The target was a TIGR04255 family protein from Acidaminococcaceae. Its binding site spread across strands, loops and nearby helices, mixing charged side chains with hydrophobic patches.

Target sequence: MPKPEDIEVIIKRRPDWEFLQKLPKELHGFSLEEGGQLKGHEFVLGSYVNEEARRRLELIYTKETFDYVPVRQVGLLRYRDFRYITRDKDVFAEWITGAIDRLVEETTPTYVPRSGHLLRDKGILDWHFPDTLPERVGNFVKFIGPQCPLDFINNATVILDYADFDAGNELVFLYNRVRNEFYAENKKHLIPNTIHEFDAKNLEDLEVLLAESLEPYLLDLGNDGK

The binder was a nanobody, starting from this sequence: EVQLVESGGGLVQPGGSLRLSCAASGFTFSDYQMYWVRQAPGKGLEWVATIDGEEDNKYYVDSVKGRFTISRDNAKKSLYLQMNSLRAEDTAVYYCARLYYPEGAPYSAENAVLYRGQGTLVTVSS

Computed backbone of the complex, before any changes:
């Protein structure tokens, strides 16, 4: 393995890095924005942004692990795409050049993850009960549904999401692929917390919890978050 | 210091078997989900298998289901991958991995950072 590069080397490279200059300016309704931002331990190389959809794909270097990795921002959720993680600048350039169209497509609000066979076998992709749930509760809006879930790397899938974007409050419903169970996380002012009020072993039990508790929970979360 | 050291890789013919091992140190092994990930020549990291700490829940990528088995021995702080019916497309560097959460960050999928060892090479060739 080559030695990790110091972040200052990457910062100096970015303006003249050929592969970044050759990235398509528009893909799937996203526009390429210039990088150069340092966010704590992460240096942004460039981003594809769809403001209306509240979605971004960021190409980053992190000094925490000395890795290049794509990161998605979907509403209030931000997570890494570990499929394309590498410590090698030339490997990253090759991968992103070859995959950027797909990476941006995968960030669109209509994308169905390639791991959909597991989600279909569990009944998630064909789960239509959430269509009966309100589109808005207070300042929360239904933002993600089970037909176009977010597949977090290897252990969690977001299947339903209610977000208050102004307050940074959110209720996220997940399927854990390792534990084979459903659960939720709340988010208060952008800080996620695992909760247990919606723990369920199957969709049928989750439906009961949603029907009884979703609206009261969101109203309480909205007041507590004020 | 967290250390993950993979071993057991080598050259094997198609249809053959190998058993990979990972020695873990520097953390309470039984508290963590553990992963095998792999990187084929010229390709990105692929998650292969996951096992939880105290419960026997296991997850596999489709391409290895029925052929690979992840296991662990918490007393020995060791992680294993039994690979059977190996194919040429299984050729890769295999990494033992653990999720790392930056100090002060909540334990959620959003905050997870992948920590991995140096890897062990598996070559499946005639």
């Amino acid at each position: 393995m080559p030695k990790p590069e110091d972040i200052e080397v990457i910062i100096k490279r970015r303006p003249d890095w050929e592969f970044l200059q050759k990235l398509p300016k528009e893909l799937h309704g996203f526009s390429l924005e210039e990088g150069g931002q340092l966010k704590g331990h992460e240096f942004v190389l460039g981003s594809y942004v769809n403001e209306e959809a509240r979605r971004r794909l960021e190409l980053i270097y992190t000094k925490e692990t000395f890795d290049y990795v794509p990161v998605r921002q979907v509403g209030l959720l931000r997570y890494r795409d570990f499929r394309y993680i590498t410590r090698d600048k030339d490997v990253f350039a090759e991968w992103i050049t070859g995959a950027i169209d797909r990476l941006v497509e995968e960030t669109t609000p209509t994308y169905v993850p390639r791991s959909g066979h597991l989600l279909r076998d569990k009944g998630i992709l064909d789960w239509h009960f959430p269509d009966t749930l309100p589109e808005r509760v207070g300042n929360f809006v239904k933002f993600i549904g089970p037909q176009c879930p977010l597949d977090f790397i290897n252990n969690a899938t977001v299947i339903l999401d209610y977000a208050d974007f102004d307050a940074g409050n959110e209720l996220v419903f997940l399927y854990n692929r390792v534990r084979n169970e459903f659960y939720a996380e709340n988010k208060k002012h952008l800080i996620p917390n695992t909760i247990h009020e919606f723990d369920a072993k199957n969709l049928e039990d989750l439906e009961v919890l949603l029907a009884e508790s979703l609206e009261p929970y969101l109203l309480d979360l909205g007041n507590d978050g004020k | 210091e967290v250390q993950l050291v993979e071993s057991g890789g080598g050259l094997v013919q198609p249809g053959g078997s190998l058993r990979l091992s990972c020695a873990a140190s520097g953390f309470t092994f039984s508290d963590y989900q553990m992963y095998w990930v792999r990187q084929a020549p010229g390709k990105g990291l692929e998650w292969v298998a996951t096992i939880d700490g105290e419960e026997d829940n296991k997850y596999y990528v489709d391409s290895v289901k029925g052929r690979f088995t992840i296991s662990r021995d918490n007393a020995k702080k060791s992680l294993y991958l039994q690979m059977n019916s190996l194919r040429a497309e299984d050729t890769a560097v295999y990494y033992c991995a653990r999720l790392y959460y930056p100090e002060g960050a909540p334990y959620s999928a959003e905050n997870a950072v992948l920590y991995r060892g140096q890897g062990t090479l598996v070559t499946v060739s005639s």

Every structure and binding effect described here was computed, not measured. Residues are numbered sequentially along each chain, not by an antibody scheme. Each trial made one or two swaps in the working design, the best binder up to that point.

Trial 1 combined Glu110Ser and Val113Tyr in CDR3, the nanobody's third binding loop. Glu110 had touched target Phe152 and formed a salt bridge with Lys187, close to the like-charged Glu185. Val113 had only grazed target Glu64, Thr65, Arg80 and Phe82. The pair seemed favorable to predicted binding and was kept. Ser110 made a backbone hydrogen bond to target Arg80, while Tyr113 hydrogen-bonded to Glu42 and Arg80 and lay against Thr62, Glu64 and Thr65. The ring plausibly filled an underused space, though this trial alone could not apportion credit.

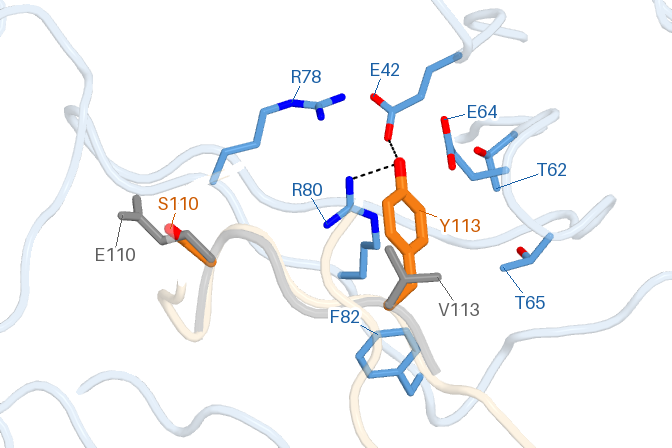
Glu110Ser and Val113Tyr near target Glu42, Glu64 and Arg80, with old side chains gray, new ones orange and target residues blue. Here and below, any dashes link polar atoms that lie close in one sampled model; a bond that most other predictions lack is treated as absent in the text.

Trial 2 made Gln33Phe in CDR1, where the glutamine had hydrogen-bonded to target Arg179. The variant was predicted to bind far less strongly and was dropped. It could not be placed reliably on the target, perhaps because a bulky ring offered the arginine no equivalent hydrogen bond.

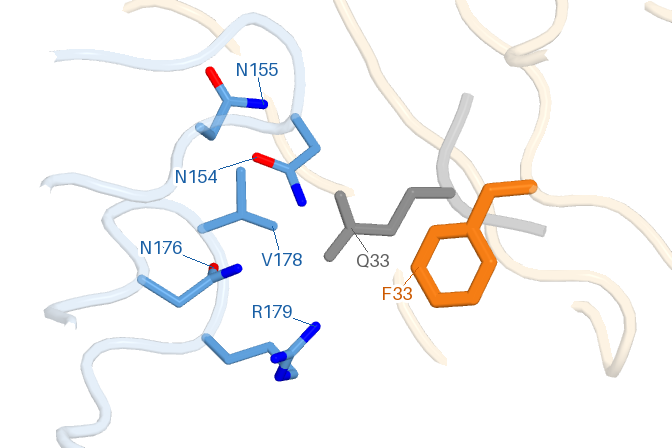
Gln33Phe beside target Asn155, Val178 and Arg179.

Trial 3, Tyr113Arg, replaced the ring that linked target Glu42 and Arg80. In the model, this binder held about as tightly as the working design, which stayed unchanged. Arg113 rested against target Arg80, near both its positive charge and that of Arg78. New backbone hydrogen bonds from binder Lys43 and Ala109 may have offset the repulsion and the lost contacts.

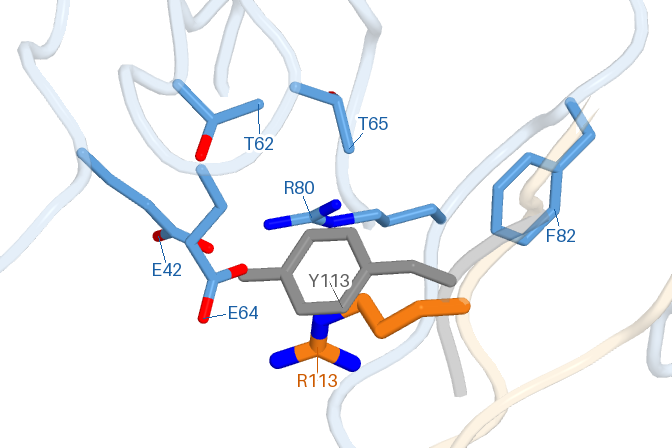
Tyr113Arg among target Glu42, Glu64 and Arg80.

Trial 4 made Asn57Tyr in CDR2, where the asparagine had leaned on target Val178 and Arg179. The expected change in binding was essentially none, so Asn57 stayed. The tyrosine touched only Arg179, suggesting that extra bulk found little use here.

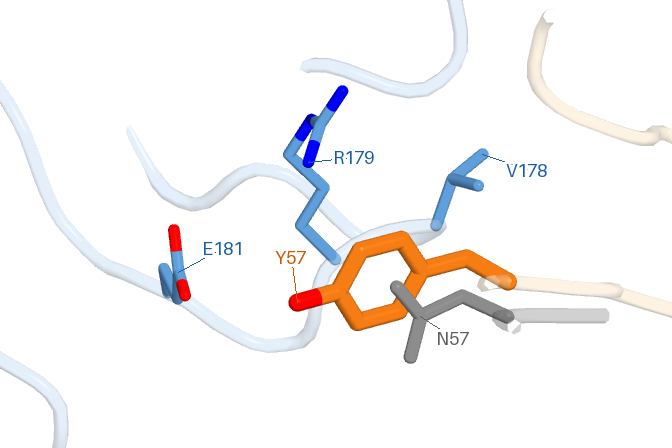
Asn57Tyr near target Val178, Arg179 and Glu181.

Trial 5, Leu99Asn, changed a CDR3 residue that had rested on target Asn154. The swap appeared inconsequential for modelled binding and was not kept. Asn99 had no steady partner, and the binder shifted: its Thr50 lost a hydrogen bond to target Asn155, while its Trp47 and Pro106 found new contacts. These changes may have balanced out.

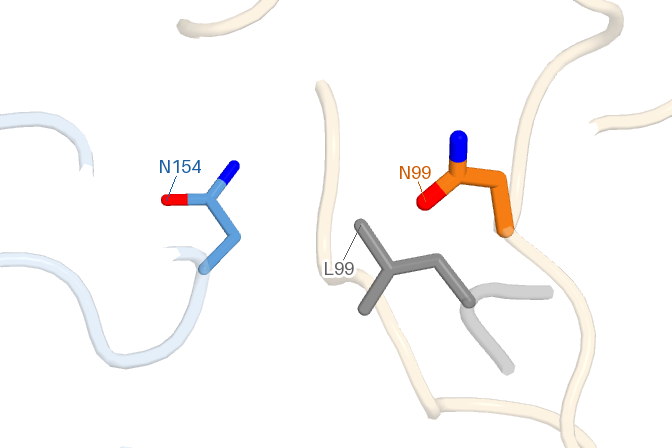
Leu99Asn beside target Asn154.

Trial 6 made Tyr59Asn in CDR2, whose tyrosine had nestled among target Leu118, Asn155, Arg177 and Val178. The prediction was for weaker binding, and the tyrosine was retained. No dependable arrangement of the complex emerged. A short polar side chain probably could not cover the partly hydrophobic surface that the ring had spanned.

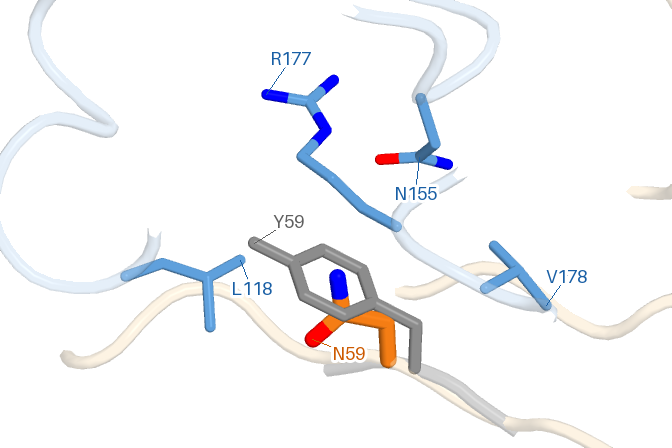
Tyr59Asn among target Leu118, Asn155, Arg177 and Val178.

Trial 7, Gln33Asp, again replaced the glutamine bonded to target Arg179. This variant was computed to bind more tightly and became the working design. Asp33 formed a salt bridge with the same arginine. Charge pairing was the likely benefit, consistent with the order of aspartate, then neutral glutamine, then nonpolar phenylalanine.

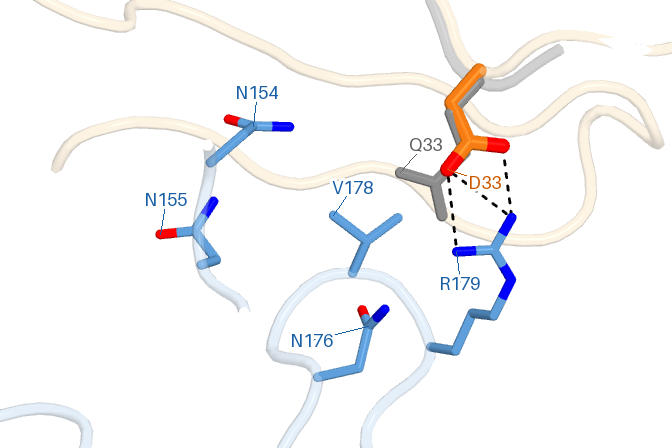
Gln33Asp beside target Asn155, Val178 and Arg179.

Trial 8 made Ser108Phe in CDR3, where the serine had hydrogen-bonded to target Glu185 and touched Pro192. Predicted affinity showed little change, and the serine stayed. Phe108 lay against both residues, and binder Ser110 gained contact with target Phe152. Added packing apparently made up for the missing hydrogen bond.

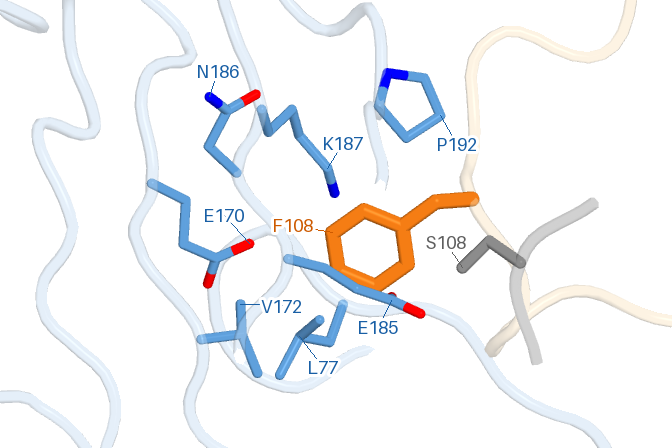
Ser108Phe near target Glu185, Lys187 and Pro192.

Trial 9, Tyr113Gln, removed the ring seated against target Thr62, Glu64 and Thr65 and bonded to Glu42 and Arg80. The swap looked unfavorable to computed binding and was set aside. Gln113 hydrogen-bonded to Glu64 and still touched Arg80, but binder Ala112 lost its backbone bond to that arginine. The smaller amide seemed unable to match the ring's reach and surface.

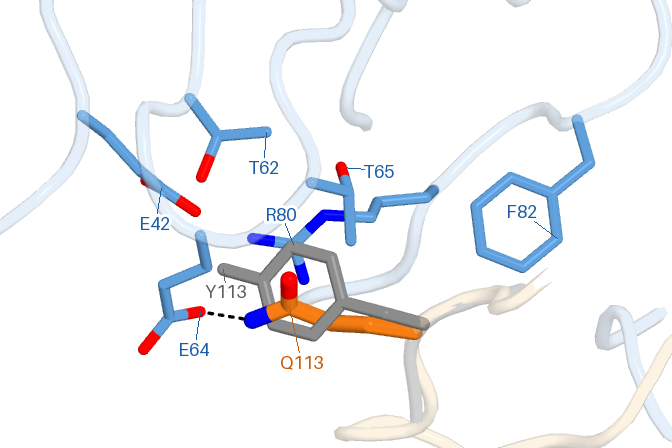
Tyr113Gln among target Glu42, Glu64 and Arg80.

Trial 10 made Leu114Tyr in CDR3, where the leucine had sat against target Phe82. The variant was expected to bind less strongly and was not adopted. Tyr114 met target Ile153 instead. Although new contacts formed elsewhere, binder Asp33 lost its salt bridge, and the backbone pairing of binder Leu45 moved from target Arg83 to Phe82. The larger side chain may have nudged the whole interface out of register.

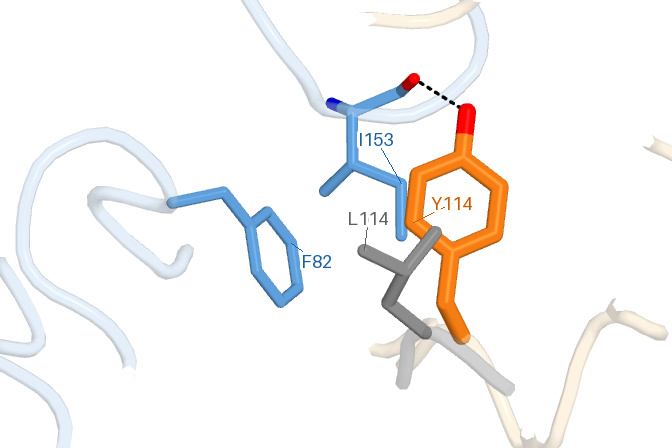
Leu114Tyr beside target Phe82 and Ile153.

Trial 11, Ser110Glu, restored the starting residue where serine had offered only a backbone hydrogen bond to target Arg80. The modelled binder held more tightly than the working design and replaced it. Glu110 kept that bond, regained the salt bridge with target Lys187, hydrogen-bonded to the backbone of Arg78 and lay along Leu77, Arg78 and Phe152. Its length and charge probably both helped, which suggested that the gain in trial 1 had come from Tyr113.

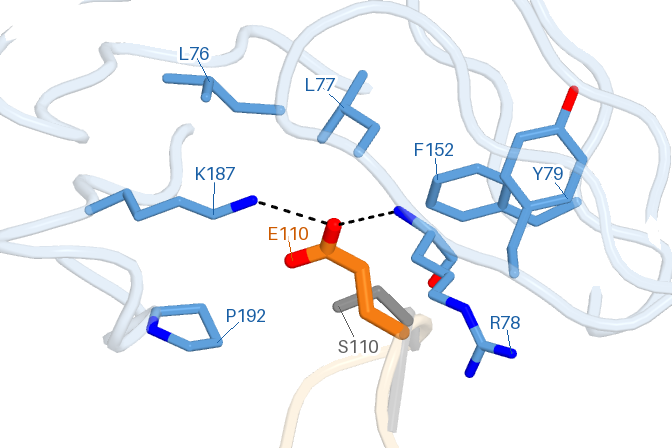
Ser110Glu among target Leu77, Arg78, Phe152 and Lys187.

Trial 12 made Leu114Arg, at a leucine then touching target Phe82 and Ile85. Computed affinity showed a large decrease, so the leucine remained. The complex had no trustworthy geometry to inspect, but pressing a charge against this hydrophobic patch was probably costly. Together with the tyrosine result, this pointed to a compact, nonpolar side chain.

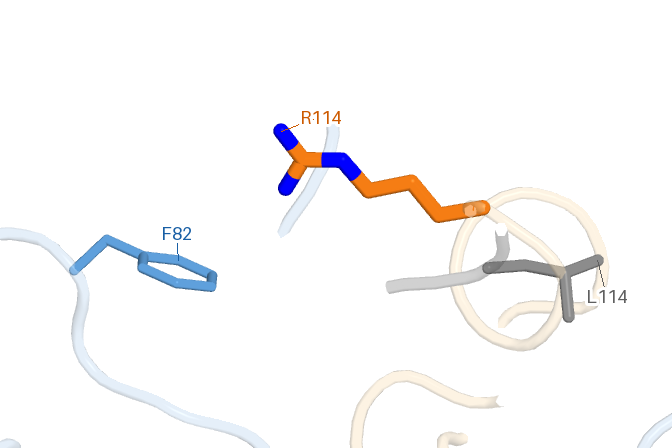
Leu114Arg near target Phe82, with the old binder laid onto the new pose.

Trial 13 combined Pro106Ile and Ala112Gln in CDR3. The proline had touched target Pro192, and the alanine's backbone had bonded to target Arg80. Together the swaps seemed unfavorable to predicted binding, and neither was kept. Gln112 preserved the backbone bond and added a hydrogen bond to target Asn154, but Ile106 found no lasting contact, and binder Glu110 lost some of its hold on Arg78 and Arg80. Removing a rigid proline or enlarging the alanine could each have disturbed the loop.

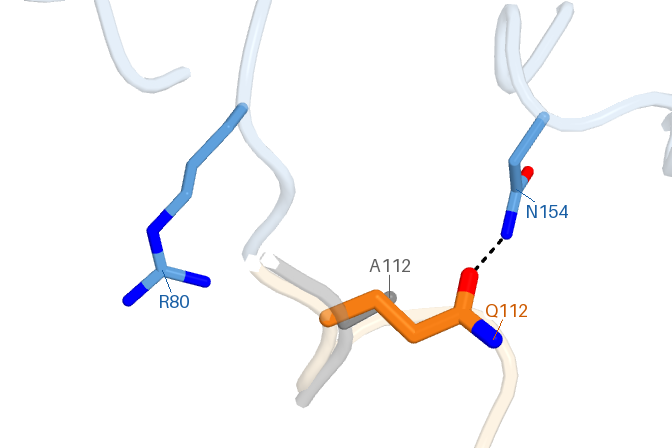
Ala112Gln near target Arg80 and Asn154.

Trial 14, Tyr113Lys, replaced the tyrosine bonded to target Glu42 and resting on Thr62, Glu64, Thr65 and Arg80. The variant was predicted to bind less strongly and was discarded. Lys113 formed a salt bridge with Glu64, but binder Tyr100 and Pro102 lost their contacts with that residue, and binder Arg116 lost its bridge to target Asp67. Since arginine had been tolerated, positive charge alone was an unlikely cause. Lysine may have lacked the long, flat-ended shape shared by arginine and tyrosine.

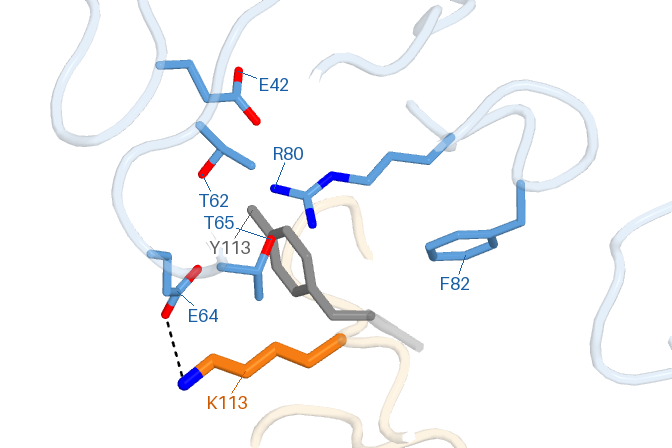
Tyr113Lys among target Glu42, Glu64 and Arg80.

Trial 15 combined Glu110Arg and Leu114Trp. The glutamate had engaged target Lys187, Phe152 and the strand around Arg78, while the leucine had covered target Phe82 and Ile85. In the model, this binder held far less tightly than the working design, which stood. No reliable binding position emerged. Charge repulsion near Lys187 and crowding near Phe82 were both plausible, but their effects could not be separated.

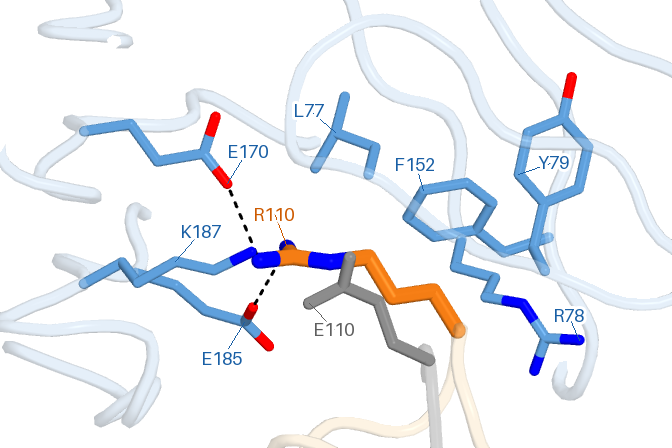
Glu110Arg near target Arg78, Phe152, Glu185 and Lys187.

The best design overall came from trial 11 and differed from the start only by Gln33Asp and Val113Tyr. It was predicted to bind far better than the starting nanobody, with moderate confidence in the modelled interface.

Final sequence: EVQLVESGGGLVQPGGSLRLSCAASGFTFSDYDMYWVRQAPGKGLEWVATIDGEEDNKYYVDSVKGRFTISRDNAKKSLYLQMNSLRAEDTAVYYCARLYYPEGAPYSAENAYLYRGQGTLVTVSS

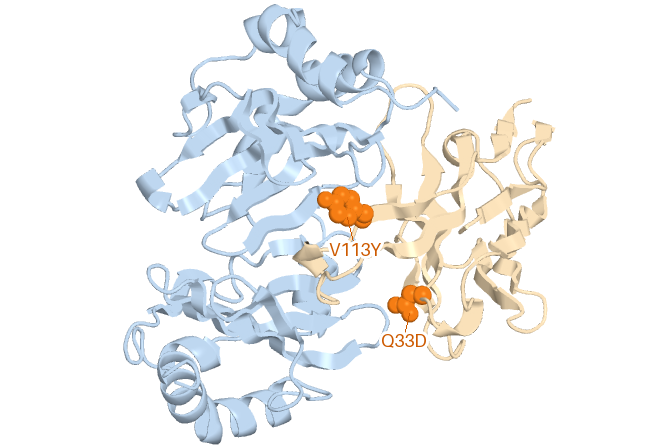
The whole final complex, with the target pale blue, the binder pale orange and its changed side chains, Asp33 and Tyr113, as orange spheres.

Against this target, the predictions favored acidic side chains at binder positions 33 and 110, facing target Arg179 and Lys187. They favored tyrosine at 113, reaching target Glu42 while lying against Glu64 and Arg80, tyrosine at 59 across target Leu118 and Val178, and leucine at 114 on target Phe82 and Ile85. The binder's framework added contacts through Leu45, Trp47 and Arg116, though these were never varied. Binder positions 57, 99 and 108 tolerated the swaps tried without benefiting. The predictions argued against a nonpolar ring at 33, a short polar residue at 59, glutamine or lysine at 113, bulk or positive charge at 114, and the paired replacement of Pro106 and Ala112.